Engineer: The target is a bacterial YbgC/FadM family acyl-CoA thioesterase.

Target sequence: MNDSNRQTHLFSAQVYYEDTDHSGVVYHANYLKFFERAREDIIGISKLSDMWHEQGIGFAVYKVSLGFHDGAVFGDLLDIKTTWEKQGDYRVVFFQEAWRPDATKPAVTCTLELVCLGPNKKLIPIPDLDFLI

Starting nanobody, numbered sequentially along the chain: QVQLQESGGGLVQAGGSLRLSCTTSGFTFPNSGVSWFRQAPGEEREFVGAILREGGLPYYADSVKGRFTISRDNAKNTFYLQMNSLKTEDTAVYYCAAGGRITTNYKDYDYWGQGTQVTVSS

Predicted starting complex, target first:
């Protein structure tokens, strides 16, 4: 049971050749894309699209901190584990981990702060959304 | 249409084991999987564990970690909950559930099986 919005979301991301660099491991910036896909699964792609097209409302990343502990490779199916909490009226903080198959520790850890922008790109309070209840 | 059917419940002594099955059909959701929940009388449905349909490590609630194991047999469209070292507090109706996303929150799930009773006697 969620105590103050501490749910865990489970998501999988397949590593392809295009995600890797010359060294054969996932290029570090591409983990941000895997983490974003997980967040979009949490919020809902249709919900995000409706917010943008109907209301001019969108999320923006305010701050990201990443820890790199192992390199995923082509063919890995990564487990992306996400928890989150609303912090005040203006931020949602996401805690995300990327896990390689059979690993005992996460390959990449992430703390990410989202803010919400309304029309004219003004900061607005986080809307009432179902994933925050 | 997604359909789920649990089986394998019953009466077992504390310290014993049971294996529950969840037979599924109509899974069309990306990154879909099965979550197991349980409900004791007068309680809300409590998350037990989850596994994605295609790969990934199973995830477990702290209360069952190390005692329960989730697995799948894609050829049979079946997910399993192996319950070992059972305790009387594990007594509950066990449900498998599916939805558009896999979380520990029972309110995120649209599709539920009918449940199977597990009773652990002292």
């Amino acid at each position: 049971m969620n105590d103050s919005n501490r749910q865990t979301h489970l998501f999988s991301a397949q590593v392809y050749y295009e995600d890797t660099d010359h060294s054969g491991v996932v290029y570090h910036a591409n983990y941000l894309k895997f983490f974003e896909r997980a967040r979009e699964d949490i919020i809902g792609i249709s919900k995000l699209s409706d917010m943008w097209h109907e209301q001019g409302i969108g999320f923006a990343v305010y701050k990201v901190s990443l820890g790199f502990h192992d390199g995923a490779v082509f063919g890995d199916l990564l487990d992306i584990k996400t928890t989150w909490e609303k912090q005040g009226d203006y931020r949602v903080v996401f805690f995300q981990e990327a896990w390689r198959p059979d690993a005992t520790k996460p390959a990449v850890t992430c703390t990410l702060e989202l803010v919400c922008l309304g029309p004219n790109k003004k900061l607005i309070p986080i809307p009432d959304l179902d994933f925050l209840i | 249409q997604v359909q789920l059917q649990e089986s394998g419940g019953g009466l077992v002594q504390a310290g014993g084991s049971l294996r529950l099955s969840c037979t599924t059909s109509g899974f069309t959701f990306p990154n879909s999987g099965v979550s197991w929940f349980r409900q004791a009388p007068g309680e809300e449905r409590e998350f037990v564990g989850a596994i994605l349909r295609e790969g990934g490590l199973p995830y477990y609630a702290d209360s069952v970690k190390g005692r329960f194991t989730i697995s799948r047999d894609n050829a049979k469209n079946t997910f399993y909950l192996q319950m070992n070292s059972l305790k009387t507090e594990d007594t509950a109706v066990y449900y498998c559930a599916a939805g558009g996303r896999i979380t520990t929150n029972y309110k995120d799930y649209d599709y539920w099986g009918q449940g199977t009773q597990v009773t652990v006697s002292s």

Analyst: All structures and binding outcomes here are computed predictions, with no laboratory measurement behind them.

Engineer: What does N31S in CDR1 do?

Analyst: Predicted affinity is about unchanged, and the parent stays. N31 rests against target F11, while serine finds no steady partner, so that contact seems dispensable.

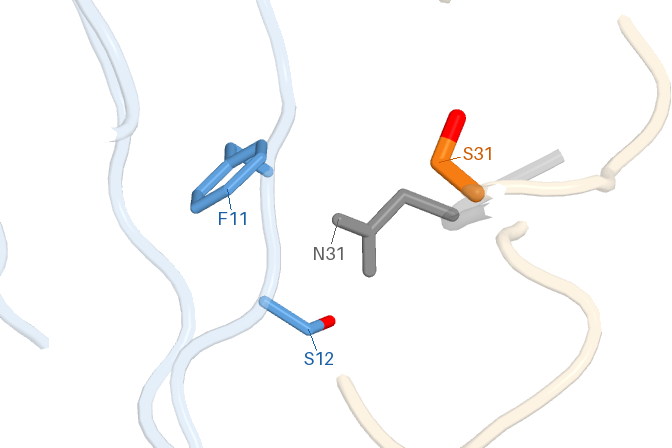
N31S near target F11 and S12, with the old side chain gray, the new one orange and target residues blue. Here and below, any dashes link polar atoms that lie close in one sampled model; only those that persist from model to model count as bonds in the text.

Engineer: And I102R in CDR3?

Analyst: Predicted affinity falls. Arginine keeps the backbone hydrogen bond to target L10 but loses isoleucine's packing against it. That leucine probably prefers a nonpolar neighbor.

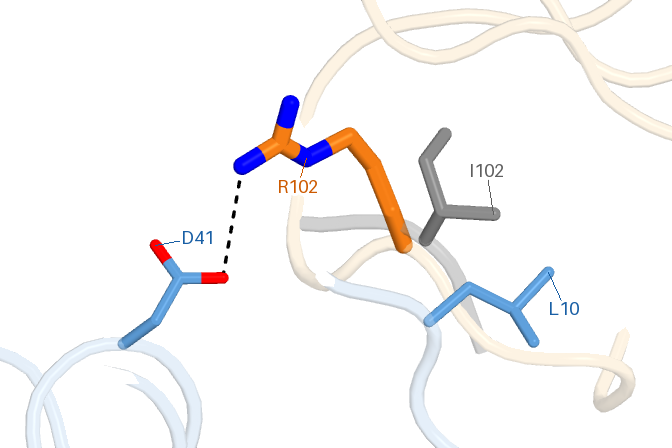
I102R with target L10 and D41.

Engineer: What about P58I+N105I, in CDR2 and CDR3?

Analyst: The pair is computed to be unfavorable. Binder position 58 has no stable contact either way, and 105 still lies against target Q7. Nearby CDR2 contacts rearrange, with Y59 leaving target L10, but neither mutation can be blamed alone.

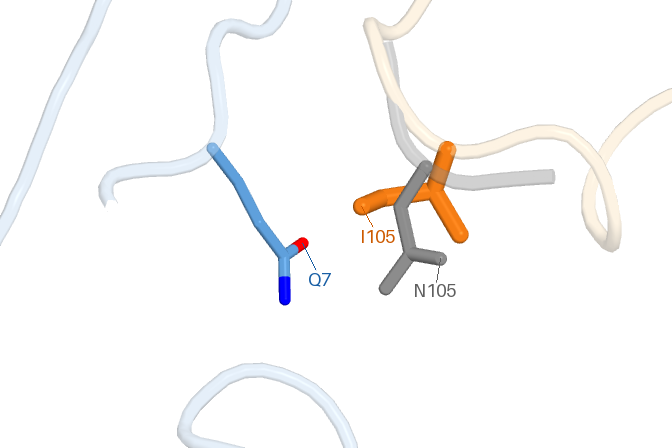
N105I beside target Q7.

Engineer: How does L57I+T103V+T104L fare?

Analyst: It is predicted to be harmful. I57 adds packing on target K81 and W99, but the pose shifts: the backbone bond to target T8 passes from binder position 104 to 103, and L104 meets target R6. Disturbing that backbone pairing may outweigh the gains.

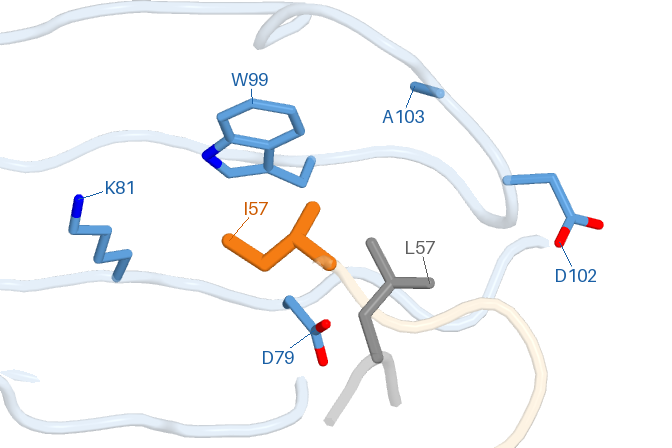
L57I with target D79, K81 and W99.

Engineer: What happens with L52T+R101W?

Analyst: Predicted affinity falls sharply. In the parent, L52 covers target L10, F11 and S12, while R101 lies against target H9 and I42 and hydrogen-bonds to the latter's backbone. The variant cannot be placed reliably, so its contacts offer no explanation.

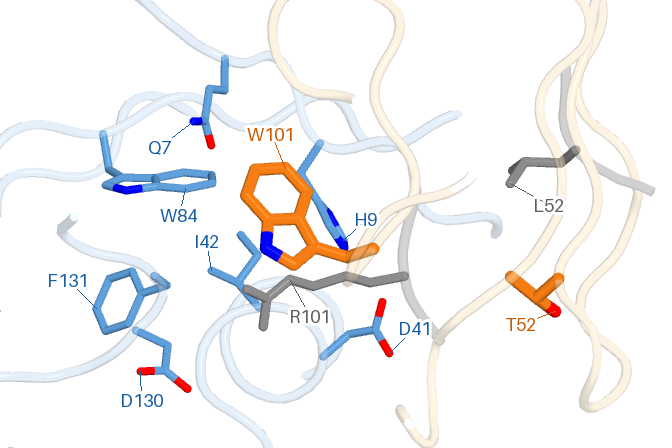
R101W and L52T, with target residues including H9, D41 and I42.

Engineer: And G56E+N105I?

Analyst: This is computed to be strongly unfavorable, with no dependable binding geometry. G56 in CDR2 sits near target D79, so glutamate might bring charge repulsion, though the pair does not isolate that effect.

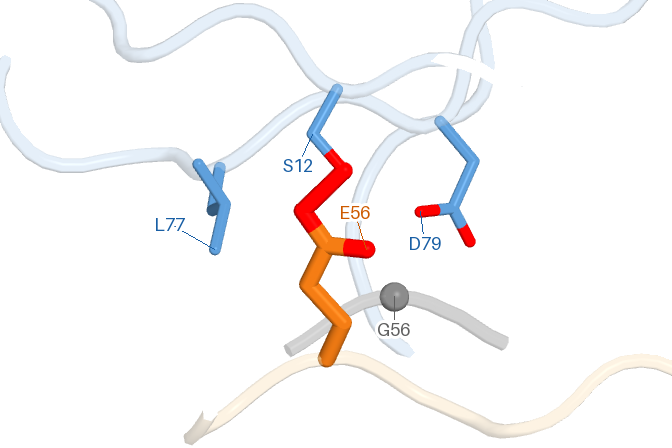
G56E near target S12, L77 and D79.

Engineer: What about G56R+G100S+D108L?

Analyst: Predicted affinity rises, and this becomes the parent. R56 and S100 only graze the target, as the glycines do. In CDR3, D108 hardly reaches target Q7, whereas leucine settles against target D130 and F131. Replacing an acid near that acidic and aromatic pair plausibly helps, though the three mutations arrive together.

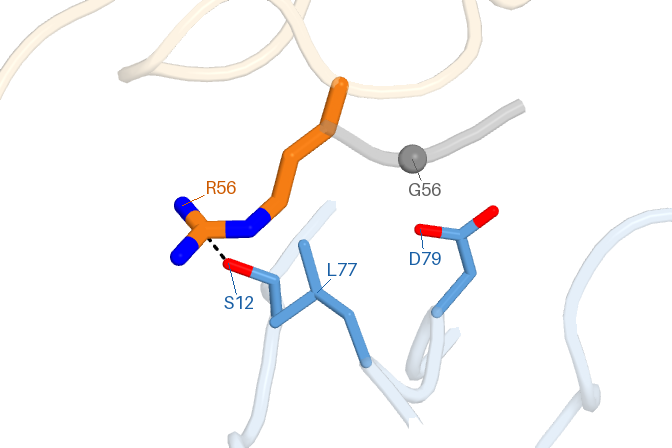
G56R near target S12, L77 and D79.

Engineer: What does L108V do to that parent?

Analyst: It is predicted to be very harmful. Valine loses the packing on target D130 and F131, and binder R101 loses its salt bridge to D130. Leucine's extra reach appears important.

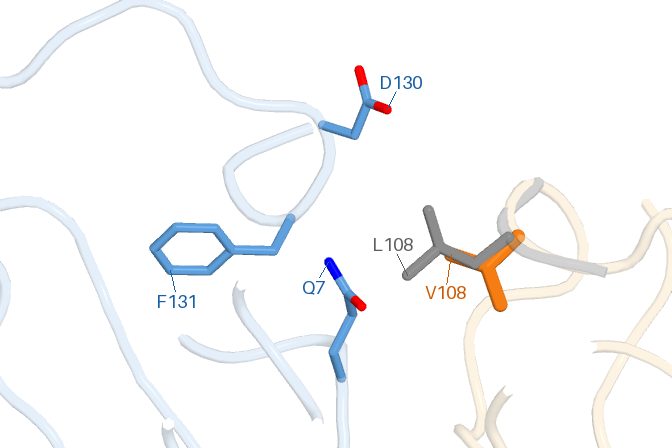
L108V with target Q7, D130 and F131.

Engineer: And E54R+I102V?

Analyst: The pair is computed to be favorable and is carried forward. In CDR2, E54 has no steady partner, but arginine lies against target L77. V102 preserves both the backbone bond and the packing with target L10. Binder R56 also gains a salt bridge to target D102. A more positive CDR2 may suit this acidic neighborhood, but the credit cannot be divided.

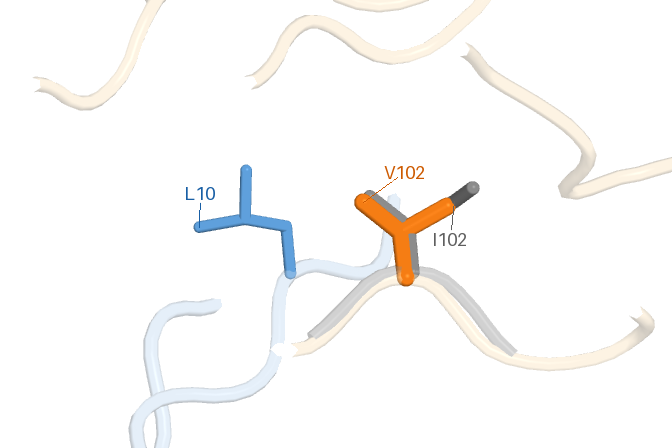
I102V beside target L10.

Engineer: How about N31M+R54Y+S100R?

Analyst: Predicted affinity holds about level, so the parent stays. M31 gives up target F11 and S12, and Y54 only brushes target L77. R100, however, hydrogen-bonds to the backbone of target D41 and I42, perhaps offsetting those losses.

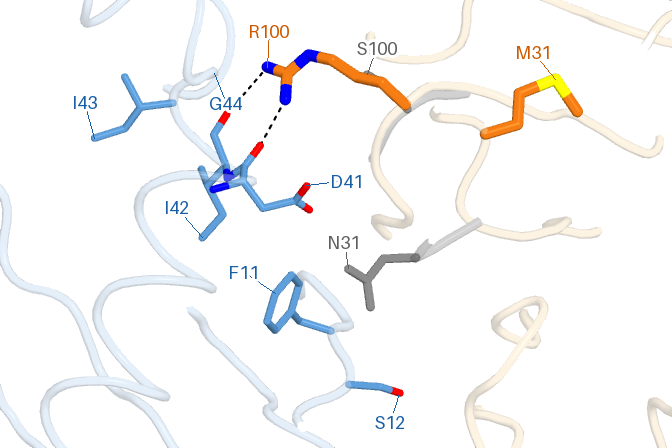
S100R and N31M with target F11, S12, D41 and I42.

Engineer: What comes of R54L+G55K?

Analyst: Predicted affinity falls steeply. K55 gains a salt bridge to target D79 and contacts with target L77, but L54 largely leaves L77, and binder L57 loses its backbone bond to D79. Replacing glycine may distort the loop at a cost the new contacts cannot repay.

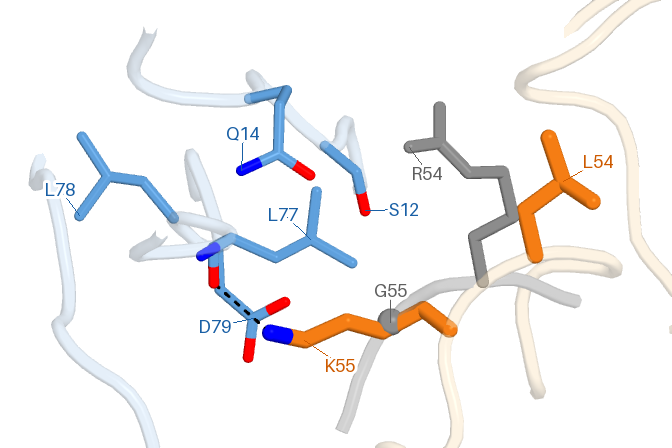
G55K and R54L with target S12, L77 and D79.

Engineer: And R54N+P58T?

Analyst: That variant is predicted to be harmful. Asparagine loses arginine's packing on target L77, and position 58 still has no steady contact. Binder N31 and L52 also lose contacts at target F11 and S12. Either the shorter side chain or the loss of proline's rigidity could contribute.

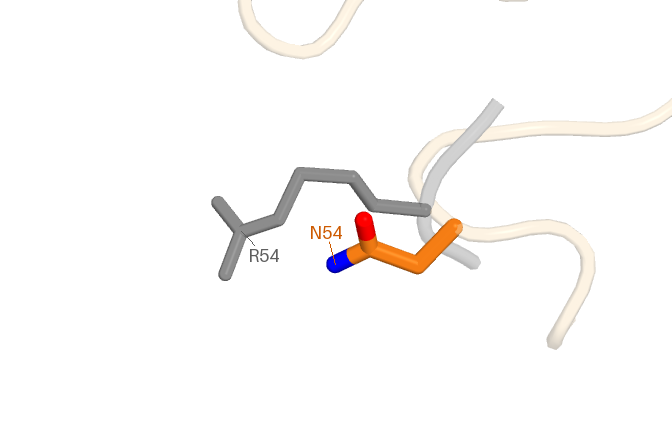
R54N, with the old binder laid onto the new pose and no target residue close enough to draw.

Engineer: What about L52R+N105I?

Analyst: It is computed to be highly unfavorable, and no trustworthy pose emerges. The parent's N105 hydrogen-bonds to target Q7, and its L52 sits on the largely nonpolar patch around target L10 and F11. A long, charged arginine may fit poorly on that patch.

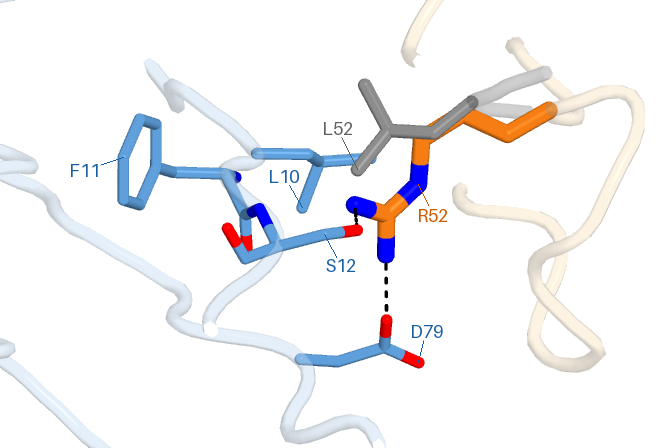
L52R with target L10, F11, S12 and D79.

Engineer: How does R54S+L108G do?

Analyst: Predicted affinity falls a long way. Serine scarcely reaches target L77, glycine loses target D130, and binder R56 loses its salt bridge to target D102. Both side chains shrink, and the result is consistent with L108V.

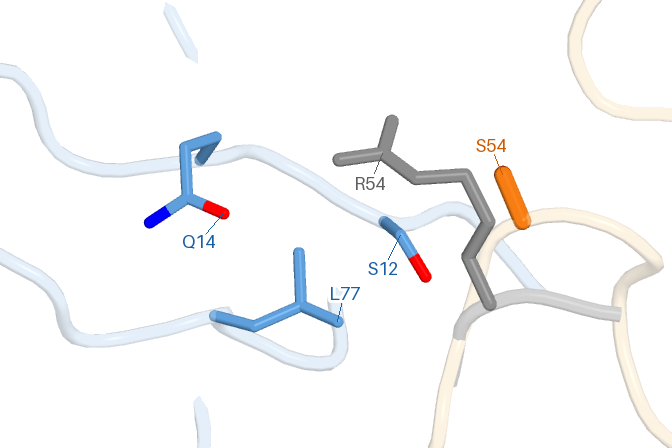
R54S with target S12, Q14 and L77.

Engineer: And R101V in CDR3?

Analyst: This mutation is predicted to be very harmful. Arginine lies along target D41 and I42, hydrogen-bonds to the I42 backbone and forms a salt bridge with target D130. Valine touches target H9 and D41 but can make neither polar interaction, which likely explains the loss.

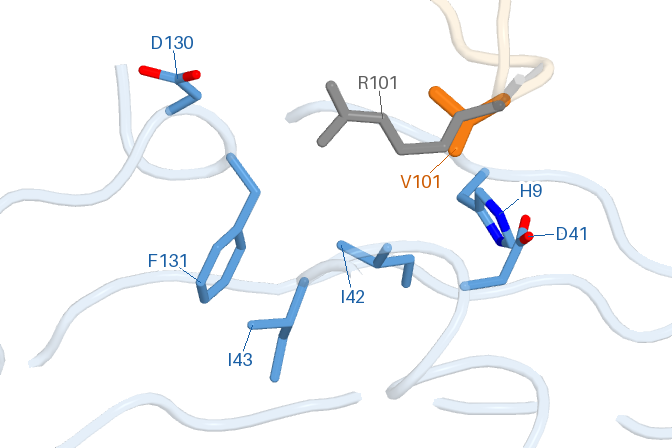
R101V with target H9, D41, I42 and D130.

Engineer: What does N105I do alone?

Analyst: Predicted affinity rises, giving a new parent. Isoleucine gives up the hydrogen bond to target Q7 but still rests against it, and adds target W84, F131 and I133, a hydrophobic cluster that probably suits it. Binder T104 now hydrogen-bonds to Q7.

Since L52R+N105I comes from the same parent, L52R looks responsible for that loss. The other pairs containing N105I come from the starting design, so either their partner mutations or that background could be the cause.

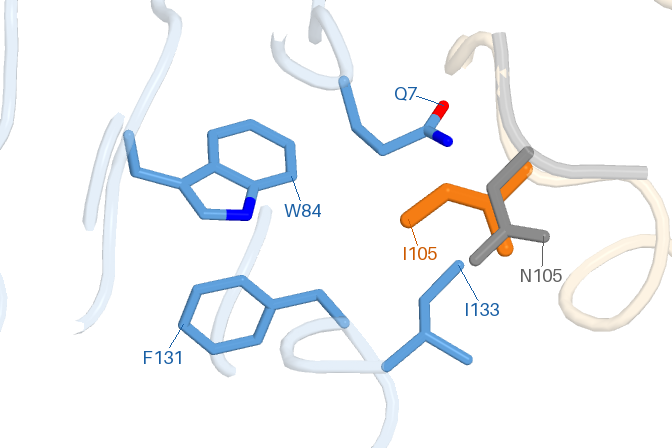
N105I with target Q7, W84, F131 and I133.

Engineer: And R101Q?

Analyst: It is computed to be strongly unfavorable. Glutamine only rests on target H9, losing the bond to target I42 and the salt bridge to target D130, while binder L108 leaves target F131. Polarity alone apparently cannot replace arginine's charge and length.

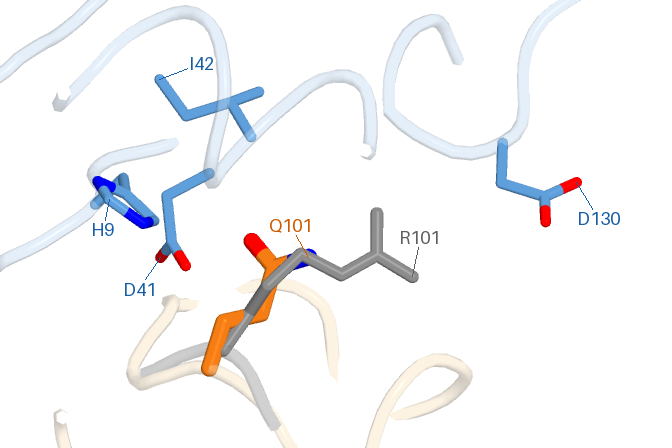
R101Q with target H9, D41, I42 and D130.

Engineer: Which design is best overall?

Analyst: The one carrying E54R+G56R+G100S+I102V+N105I+D108L. Its predicted affinity is far above the starting design's, and its interface is modelled with confidence.

Final sequence: QVQLQESGGGLVQAGGSLRLSCTTSGFTFPNSGVSWFRQAPGEEREFVGAILRRGRLPYYADSVKGRFTISRDNAKNTFYLQMNSLKTEDTAVYYCAAGSRVTTIYKLYDYWGQGTQVTVSS

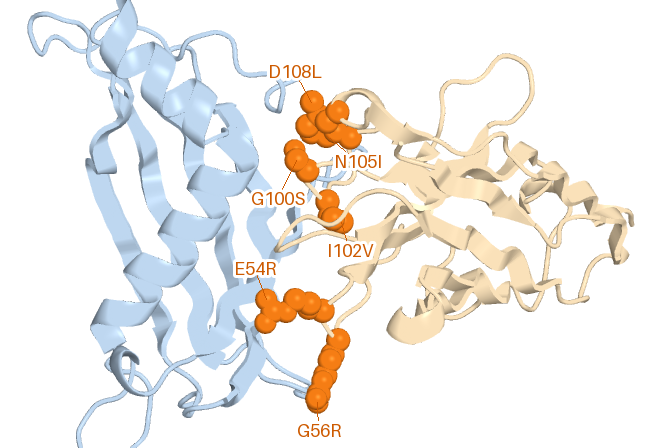
The whole final complex, with the target pale blue, the binder pale orange and side chains that differ from the start as orange spheres.

Engineer: So what does this target want from a binder?

Analyst: The predictions favor a CDR3 whose backbone pairs with target L10 and T8 through positions 102 and 104, with isoleucine or valine at 102. Single mutations give the clearest side-chain preferences: arginine at 101 to span target I42 and D130, isoleucine at 105 for the hydrophobic cluster around target W84, and leucine at 108 to reach target D130 and F131.

In CDR2, where the evidence comes from combined mutations, they favor leucine at 52 on the target's L10 to S12 strand, and arginines at 54 and 56 toward target L77 and D102. Binder L57 holds a backbone bond to target D79, and Y59, never varied, covers target T8, L10 and K81. Position 31 appears tolerant.

They disfavor replacing R101, shortening L108 and putting arginine at 102 or 52. Less certainly, they argue against an acid at 56, and against added contacts that displace existing backbone hydrogen bonds.